# Nanobody substitutions against a Variovorax DUF5329 protein

The target was a DUF5329 domain-containing protein from Variovorax.

Target sequence: MNLIRFLQRLLATTAVALCVAGLAYATPSPSEQKVIETLIERVADHKSMKFMRNGEEHDAAEAARHLRAKYDHFKDKIVTAEDFIRLCGTRSEVTKVPYKVRTANKGTRNSADFLHEELRQVRRQAKV

Starting nanobody, numbered sequentially along the chain: QVQLVESGGGLVQSGDSLRLSCTASGRIESFDVIGWYRQAPGKRRELVADIFKSGKKVYADSVKGRFTISRDNTKDTVYLQMNSLKPEDTAVYYCNADDFYHFAYYWGKGTQVTVSS

Predicted starting complex, target first:
């Protein structure tokens, strides 16, 4: 096999790989999707937490349900867990009022701040 | 204002099946999520099953493989098929719907399911 035919095969293989890589930018990687799903599960497991949106208080299971509904709605705009927090866990789409959480140990604070703290723990645990 | 009406509860024996229905007075396809919660005496209310607008389904671990949620948009009804019932499934079952773009969050009145051993 001569050098010219080898180089032509290498270039064709590279071009296909670049096209496939370009198609992946709109969705989270499998590992990042697992991070997002773990984050939602941690919310559901905060059984004493209250999630507050638009003047109504919700329990942990309702909060996780709401986050899953927004994740489903925005999934084609989410690549990272930080995107998920910004689009799903931060504020009402219509009123723009920030979501709040109340936990026993830290009182009432922005849902986004709570979720970023949880995300830091999830990312630390993912390191071996 | 939408109303949710549950039906299909009752007294059954362990191993039996029941089907719960939740009928909405409005279009169920407009909700972002609709599904079922249950509350047993002395316990917190827990998620049982949800169906999302996209058709994605989520189940509590305690009911996976035994319960199936489904939706009929032509009848504005959500079903919960409950197979292989256990005494631990004894609870009041509530239908709940969330339409977070219209600030609409609805609970049904609940239907009692009792599973005797």
């Amino acid at each position: 096999m001569n050098l010219i035919r080898f180089l032509q095969r290498l270039l064709a293989t590279t071009a296909v790989a670049l096209c496939v890589a370009g198609l992946a930018y709109a969705t989270p990687s499998p590992s990042e999707q697992k991070v997002i799903e773990t984050l939602i599960e941690r919310v559901a497991d905060h059984k004493s937490m209250k999630f507050m949106r638009n003047g109504e208080e919700h329990d942990a299971a309702e909060a996780a349900r709401h986050l899953r509904a927004k994740y489903d709605h925005f999934k084609d705009k989410i690549v990272t867990a930080e995107d998920f927090i910004r689009l799903c866990g931060t504020r009402s789409e219509v009123t723009k009022v920030p979501y709040k959480v109340r936990t026993a140990n830290k009182g009432t604070r922005n849902s986004a701040d709570f979720l970023h703290e949880e995300l830091r723990q999830v990312r630390r645990q993912a390191k071996v | 204002q939408v109303q949710l009406v549950e039906s299909g509860g009752g007294l059954v024996q362990s191993g039996d099946s029941l089907r719960l229905s939740c009928t909405a007075s409005g279009r169920i396809e407009s909700f972002d999520v609709i599904g079922w919660y249950r509350q047993a005496p002395g316990k917190r209310r827990e998620l049982v099953a949800d169906i999302f607008k996209s058709g994605k389904k989520v189940y509590a671990d305690s009911v996976k493989g035994r319960f199936t949620i489904s939706r009929d948009n032509t009848k504005d009804t959500v079903y919960l098929q409950m197979n292989s019932l256990k005494p631990e499934d004894t609870a009041v079952y509530y239908c709940n719907a969330d339409d977070f773009y219209h600030f609409a969050y609805y609970w049904g009145k609940g239907t009692q399911v009792t599973v005797s051993s």

All structures were generated by a model, and the effects on binding were predicted from them rather than measured.

## CDR1 and CDR3

In round 1, V33E+A97M was set against the starting design, the first reference, and its predicted binding was inferior. In CDR1, V33 had rested against target helix residues R65 and A69, while A97 in CDR3 had only grazed R65. The variant could not be placed reliably, so the cost could not be traced to either substitution.

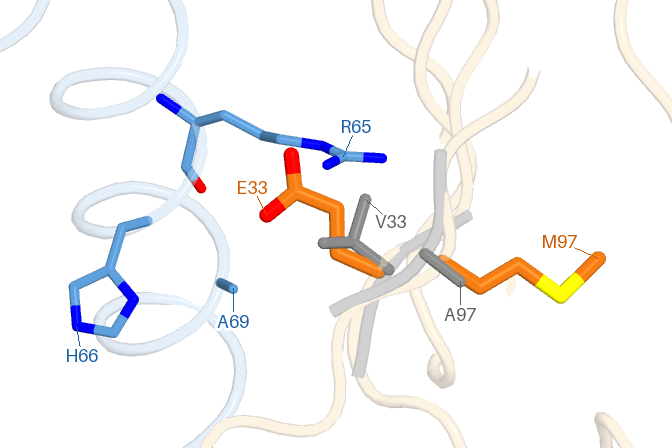
V33E+A97M laid onto the earlier pose near target R65, H66 and A69, with old side chains gray, new ones orange and target residues blue. Dashes in these pictures mark polar contacts in a single prediction; only those that persist from model to model count as bonds in the text.

In round 2, F100V+F103D in CDR3 was predicted to benefit binding. V100 kept the phenylalanine's packing against target H66, A69 and K70 and added H73. F103 had lain against target N54, V94 and T95, whereas D103 formed a salt bridge with target R53 and hydrogen bonds to target S92 and Y99. This polar pocket may have suited a carboxylate better than a ring, although the pair shared the credit. The variant became the reference.

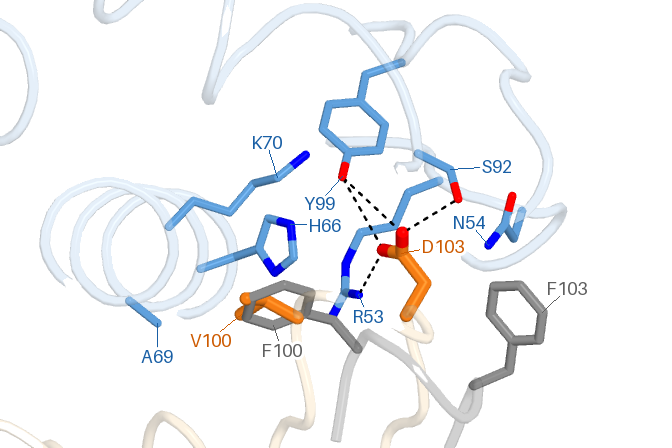
F100V+F103D with target R53, N54, H66, A69, K70, S92 and Y99.

## CDR2 and CDR3

For round 3's S54M, expected binding was on par with the reference's. The CDR2 serine had hydrogen-bonded to target D72, and methionine found no lasting partner. That bond appeared dispensable, but the substitution was not kept.

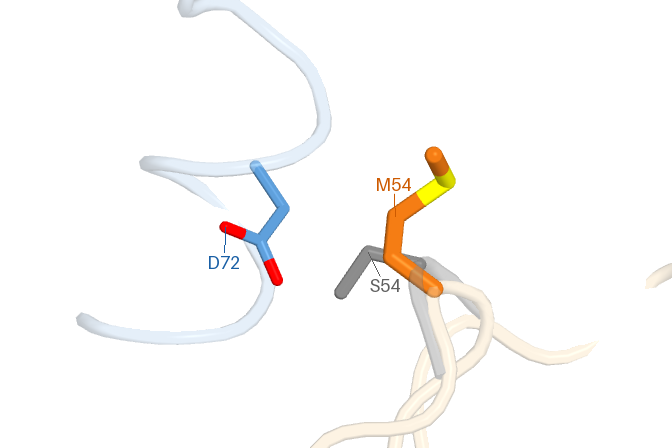
S54M beside target D72.

In round 4, N96Y+D103P proved far inferior to the reference in predicted binding. N96 in CDR3 had hydrogen-bonded to target R65, including through the backbone, and D103 had paired with target R53. No dependable pose emerged. Tyrosine may have crowded the arginine, and proline could not supply the aspartate's charge.

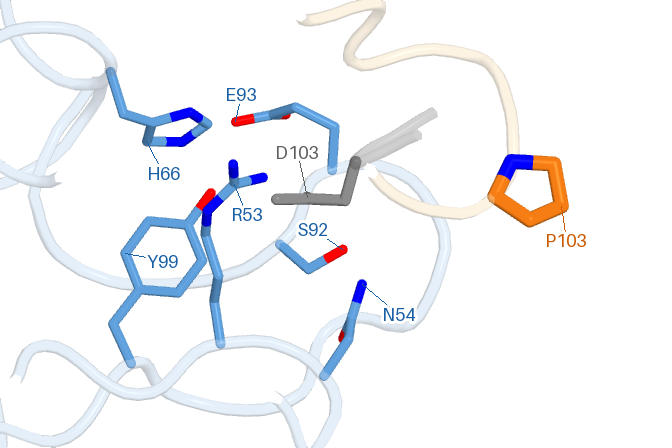
D103P laid onto the earlier pose near target R53, N54, S92 and Y99.

Round 5's D50G+D103N was predicted to be severely detrimental. It removed two carboxylates: D50 in CDR2 had formed a salt bridge with target R65, and D103 with target R53. The pose was again uncertain, plausibly because neither arginine retained its acidic partner.

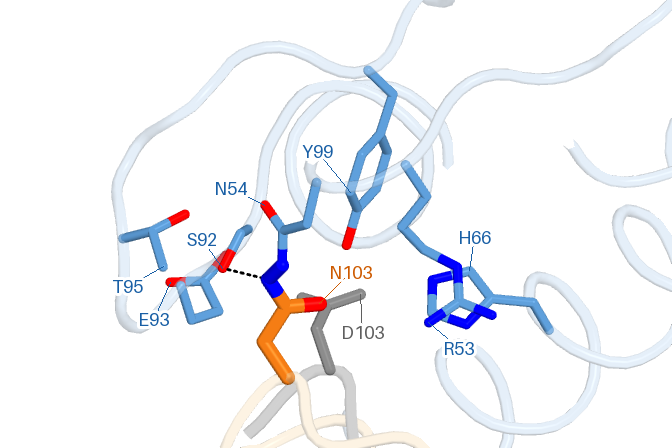
D103N near target R53, N54, S92 and Y99.

With D98F in round 6, binding was expected to be stronger than the reference's. This CDR3 aspartate had made a salt bridge with target R53 and a hydrogen bond to target H66. Phenylalanine instead packed against target H66 and A69, while binder Y105 picked up a hydrogen bond to R53. Covering the helix surface was apparently worth more here than an ion pair. The variant became the reference.

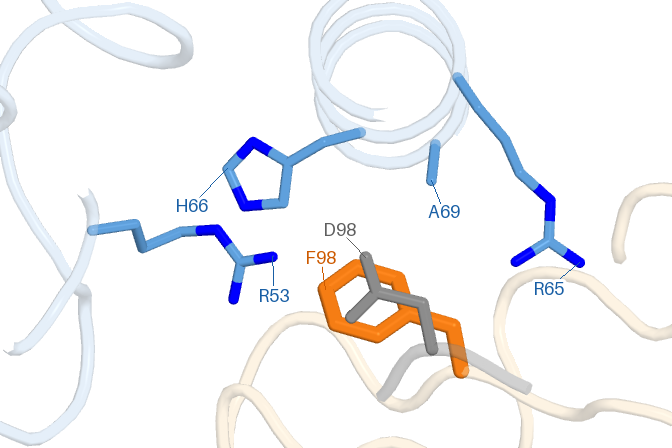
D98F with target R53, R65, H66 and A69.

Round 7 compared F98T+D103H with the new reference, and modelled binding was inferior. Threonine hydrogen-bonded to target R65 but gave up the ring's packing on H66 and A69. Histidine preserved D103's hydrogen bonds, by then to target N54 and S92. The lost packing was a likely cause, though the lost charge may also have mattered.

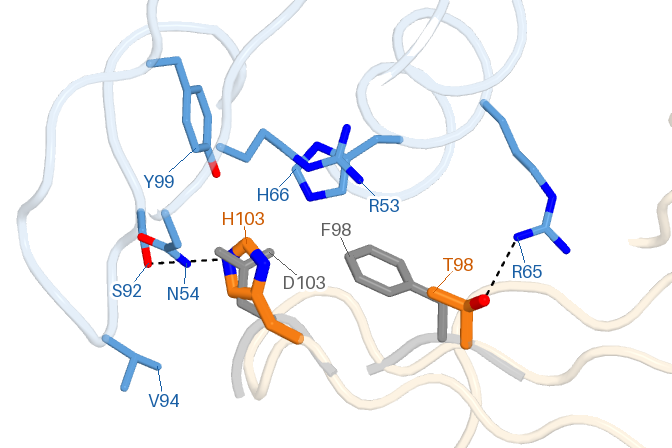
F98T+D103H with target R53, N54, R65, H66 and S92.

## The loops facing the target helix

In round 8, D32V+K53F was predicted to harm binding greatly. D32 in CDR1 had hydrogen-bonded to target H73, whereas valine could only lean against H73 and A69. Binder position 53, in CDR2, just brushed target D72 as either lysine or phenylalanine. Losing the hydrogen bond, or a positive charge near D72, could have contributed.

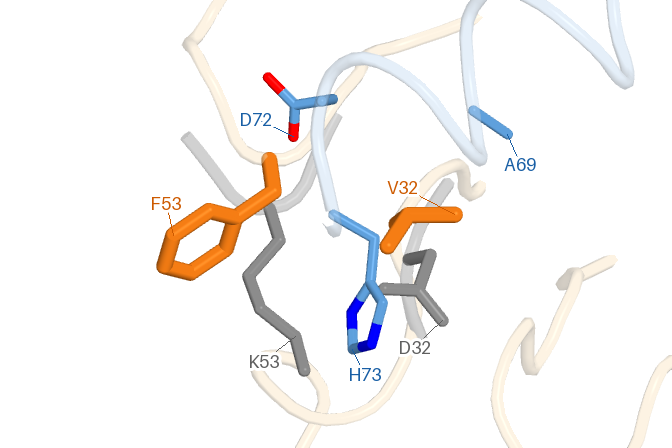
D32V+K53F with target A69, D72 and H73.

For F52L+Y105E in round 9, expected binding roughly matched the reference's. F52 in CDR2 had covered target R68, A69 and D72, but leucine reached only D72. In CDR3, glutamate traded Y105's contacts with target R53 for a salt bridge to R65. Gains and losses may have cancelled, and the reference stayed.

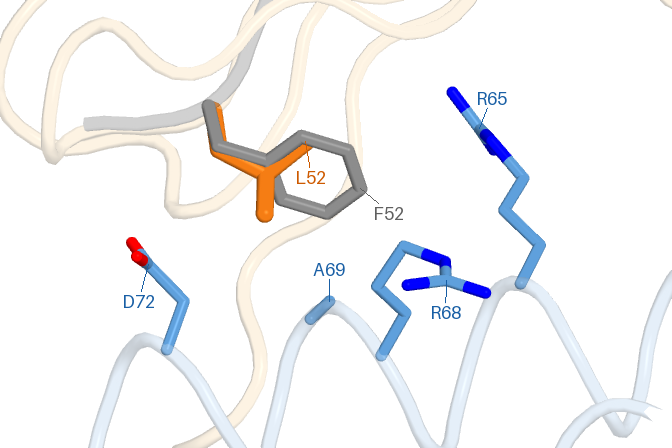
F52L with target R65, R68, A69 and D72.

Round 10 set V33D+Y105P against the reference, and computed binding was far inferior. V33 had packed on target R65, and Y105 had both packed on and hydrogen-bonded to target R53. The model could not settle on a pose, leaving open whether the added charge or the backbone constraint of proline was responsible.

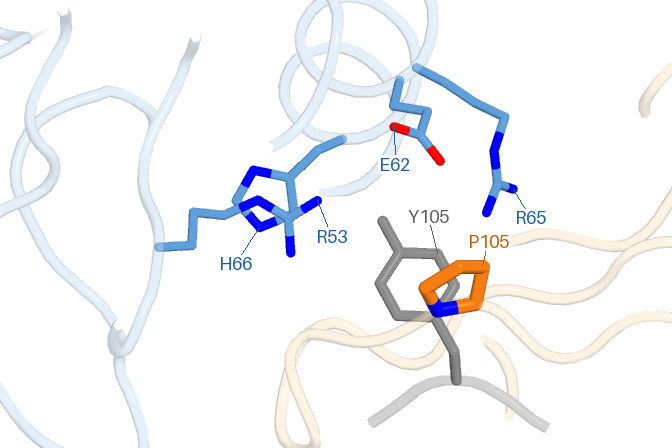
Y105P near target R53, E62, R65 and H66.

In round 11, D50M+F52Y was predicted to be detrimental. Tyrosine retained the phenylalanine's contacts with target R68, A69 and D72. Methionine, however, lost the salt bridge and scarcely reached target R65, which also lost packing from binder V33 and a hydrogen bond from binder N96. This pointed toward position 50.

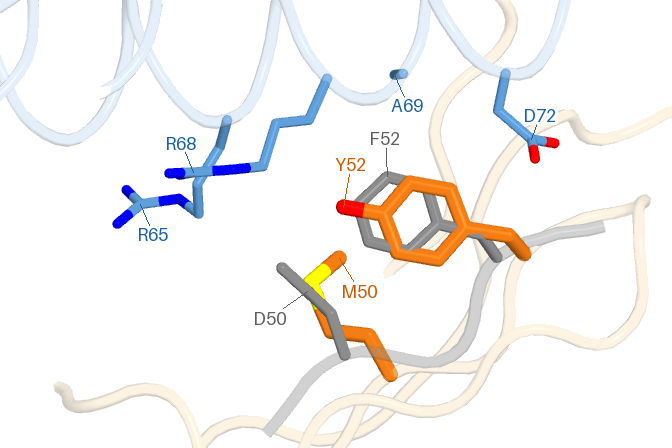
D50M+F52Y with target R65, R68, A69 and D72.

For D50Y alone in round 12, expected binding was far weaker than the reference's. Tyrosine still lay against target R65 but could not offer a salt bridge, and binder V33 again lost that arginine. Together with the glycine and methionine variants, this suggested that R65 needed a compact, negatively charged partner here.

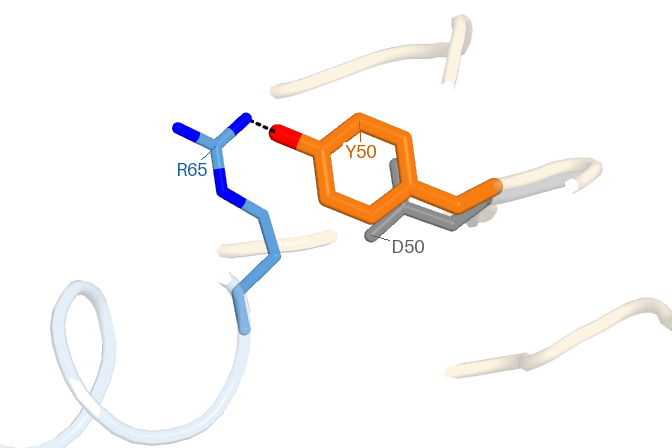
D50Y beside target R65.

In round 13, V100I+Y105E fell below the reference in predicted binding. Isoleucine touched the same target residues as valine: A69, K70 and H73. E105 again exchanged target R53 for a salt bridge with R65, and binder F98 lost target A69, as in round 9. The contacts did not clearly explain why this pair fared worse than that one.

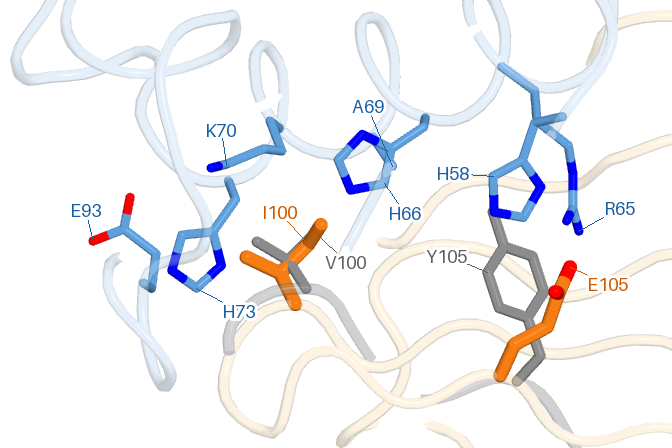
V100I+Y105E with target R65, A69, K70 and H73.

Round 14's F52S+S54F was predicted to be strongly detrimental. Serine at 52 kept none of the ring's packing on target R68, A69 and D72, while phenylalanine at 54 lost the hydrogen bonds to D72. Since S54M had been tolerated, stripping position 52 seemed the likelier cause, though a bulky F54 was not ruled out.

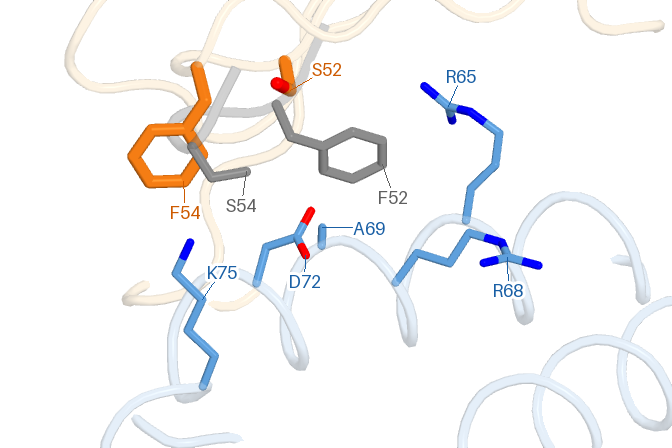
F52S+S54F with target R68, A69, D72 and K75.

## The CDR3 tip and the neighboring loops

With D99L+Y101I in round 15, binding was expected to exceed the reference's. Binder position 99 had no persistent target contact before or after, and 101 stayed peripheral, shifting from near target E93 and V94 to near H73 and V94. Elsewhere, binder F52 gained packing on target R65, and binder D103 on target V94. Any benefit was probably indirect, perhaps through loop shape. The variant became the reference.

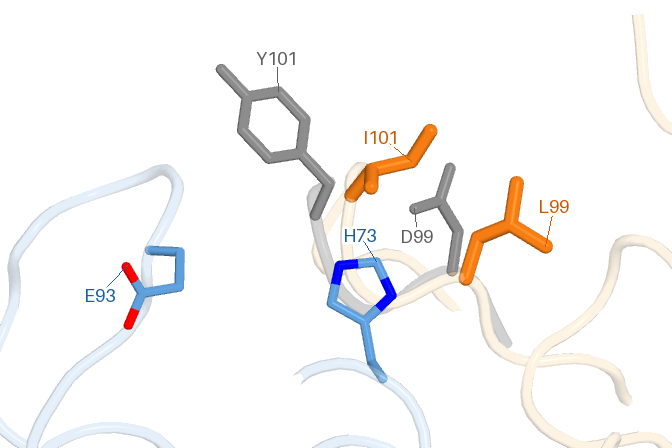
D99L+Y101I near target H73 and E93.

In round 16, V33D+S54K was compared with that reference and was far inferior in modelled binding. D33 kept contact with target R65 and even added a salt bridge, while K54 lost the serine's hydrogen bond and only skimmed target D72 and K75. The contacts alone did not explain so large a drop. A second carboxylate near binder D50 may have been costly to bury.

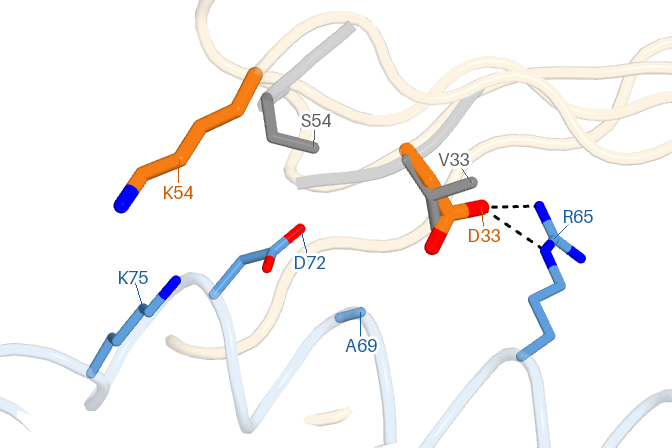
V33D+S54K with target R65, A69, D72 and K75.

In round 17, F52L+I101F was predicted to impair binding. Leucine kept target R68 and gained D72 but lost the ring's packing on R65 and A69. F101 made new contact with target H73 and E93, while binder V100 lost A69. Because F52L had been part of a neutral pair in round 9, the leucine could not be blamed alone.

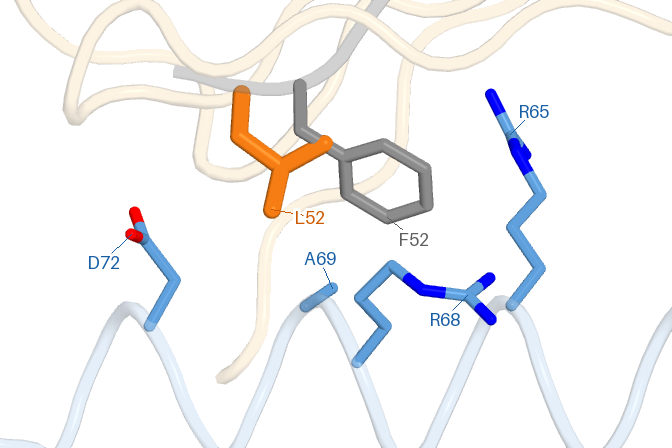
F52L with target R65, R68, A69 and D72.

For D32N+H102R in round 18, expected binding was stronger than the reference's. Asparagine kept the hydrogen bond to target H73 without the charge, though it lost packing on A69. CDR3 position 102 remained at the fringe of target V94. Both substitutions made the binder more positive, but the contacts offered no clear reason for the gain. Both were kept.

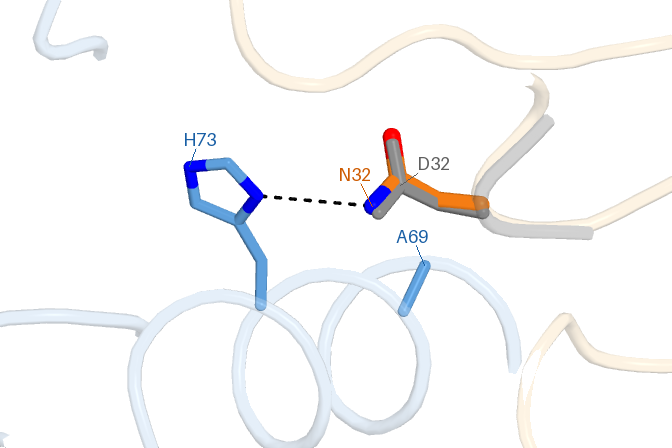
D32N with target A69 and H73.

## What the target wants from a binder

The best design carried D32N+D98F+D99L+F100V+Y101I+H102R+F103D. It had a confidently modelled interface and was predicted to bind far better than the starting nanobody.

Final sequence: QVQLVESGGGLVQSGDSLRLSCTASGRIESFNVIGWYRQAPGKRRELVADIFKSGKKVYADSVKGRFTISRDNTKDTVYLQMNSLKPEDTAVYYCNAFLVIRDAYYWGKGTQVTVSS

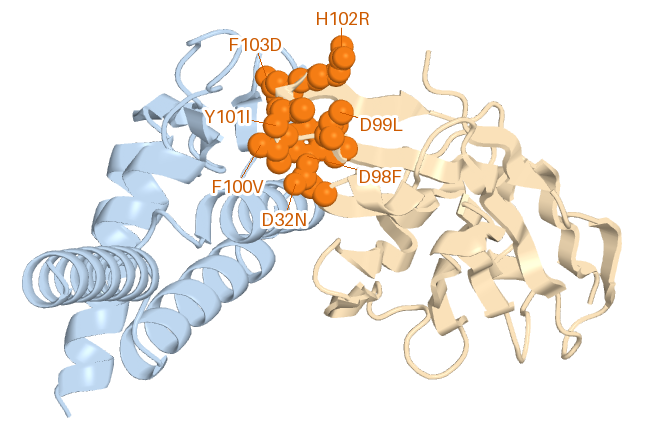
The whole final complex, with the target pale blue, the binder pale orange and side chains that differ from the start as orange spheres.

The predictions favored a binder built around target R65, with a salt bridge from D50, hydrogen bonds from N96 and packing from V33, L47 and F52. Along the same helix, they favored nonpolar cover: a ring at binder 98 over target H66 and A69, valine at 100 against target A69, K70, H73 and F74, and a large side chain at 52, preferably aromatic. The single substitutions D98F and D50Y gave the clearest evidence.

Around this core, the favored partners were polar. Binder N32 bonded to target H73, D103 to target N54 and S92, Y105 to target R53, and framework Y37 and R45 to target E62. Binder positions 99, 101 and 102 changed while making little direct contact.

The predictions argued against replacing D50. They also disfavored acids at 33, serine at 52, tyrosine at 96 and prolines in CDR3, although each of these was tested only in a pair. An extra salt bridge was no guarantee of improvement: acids at 33 and 105 both reached target R65 in variants that were predicted to bind no better.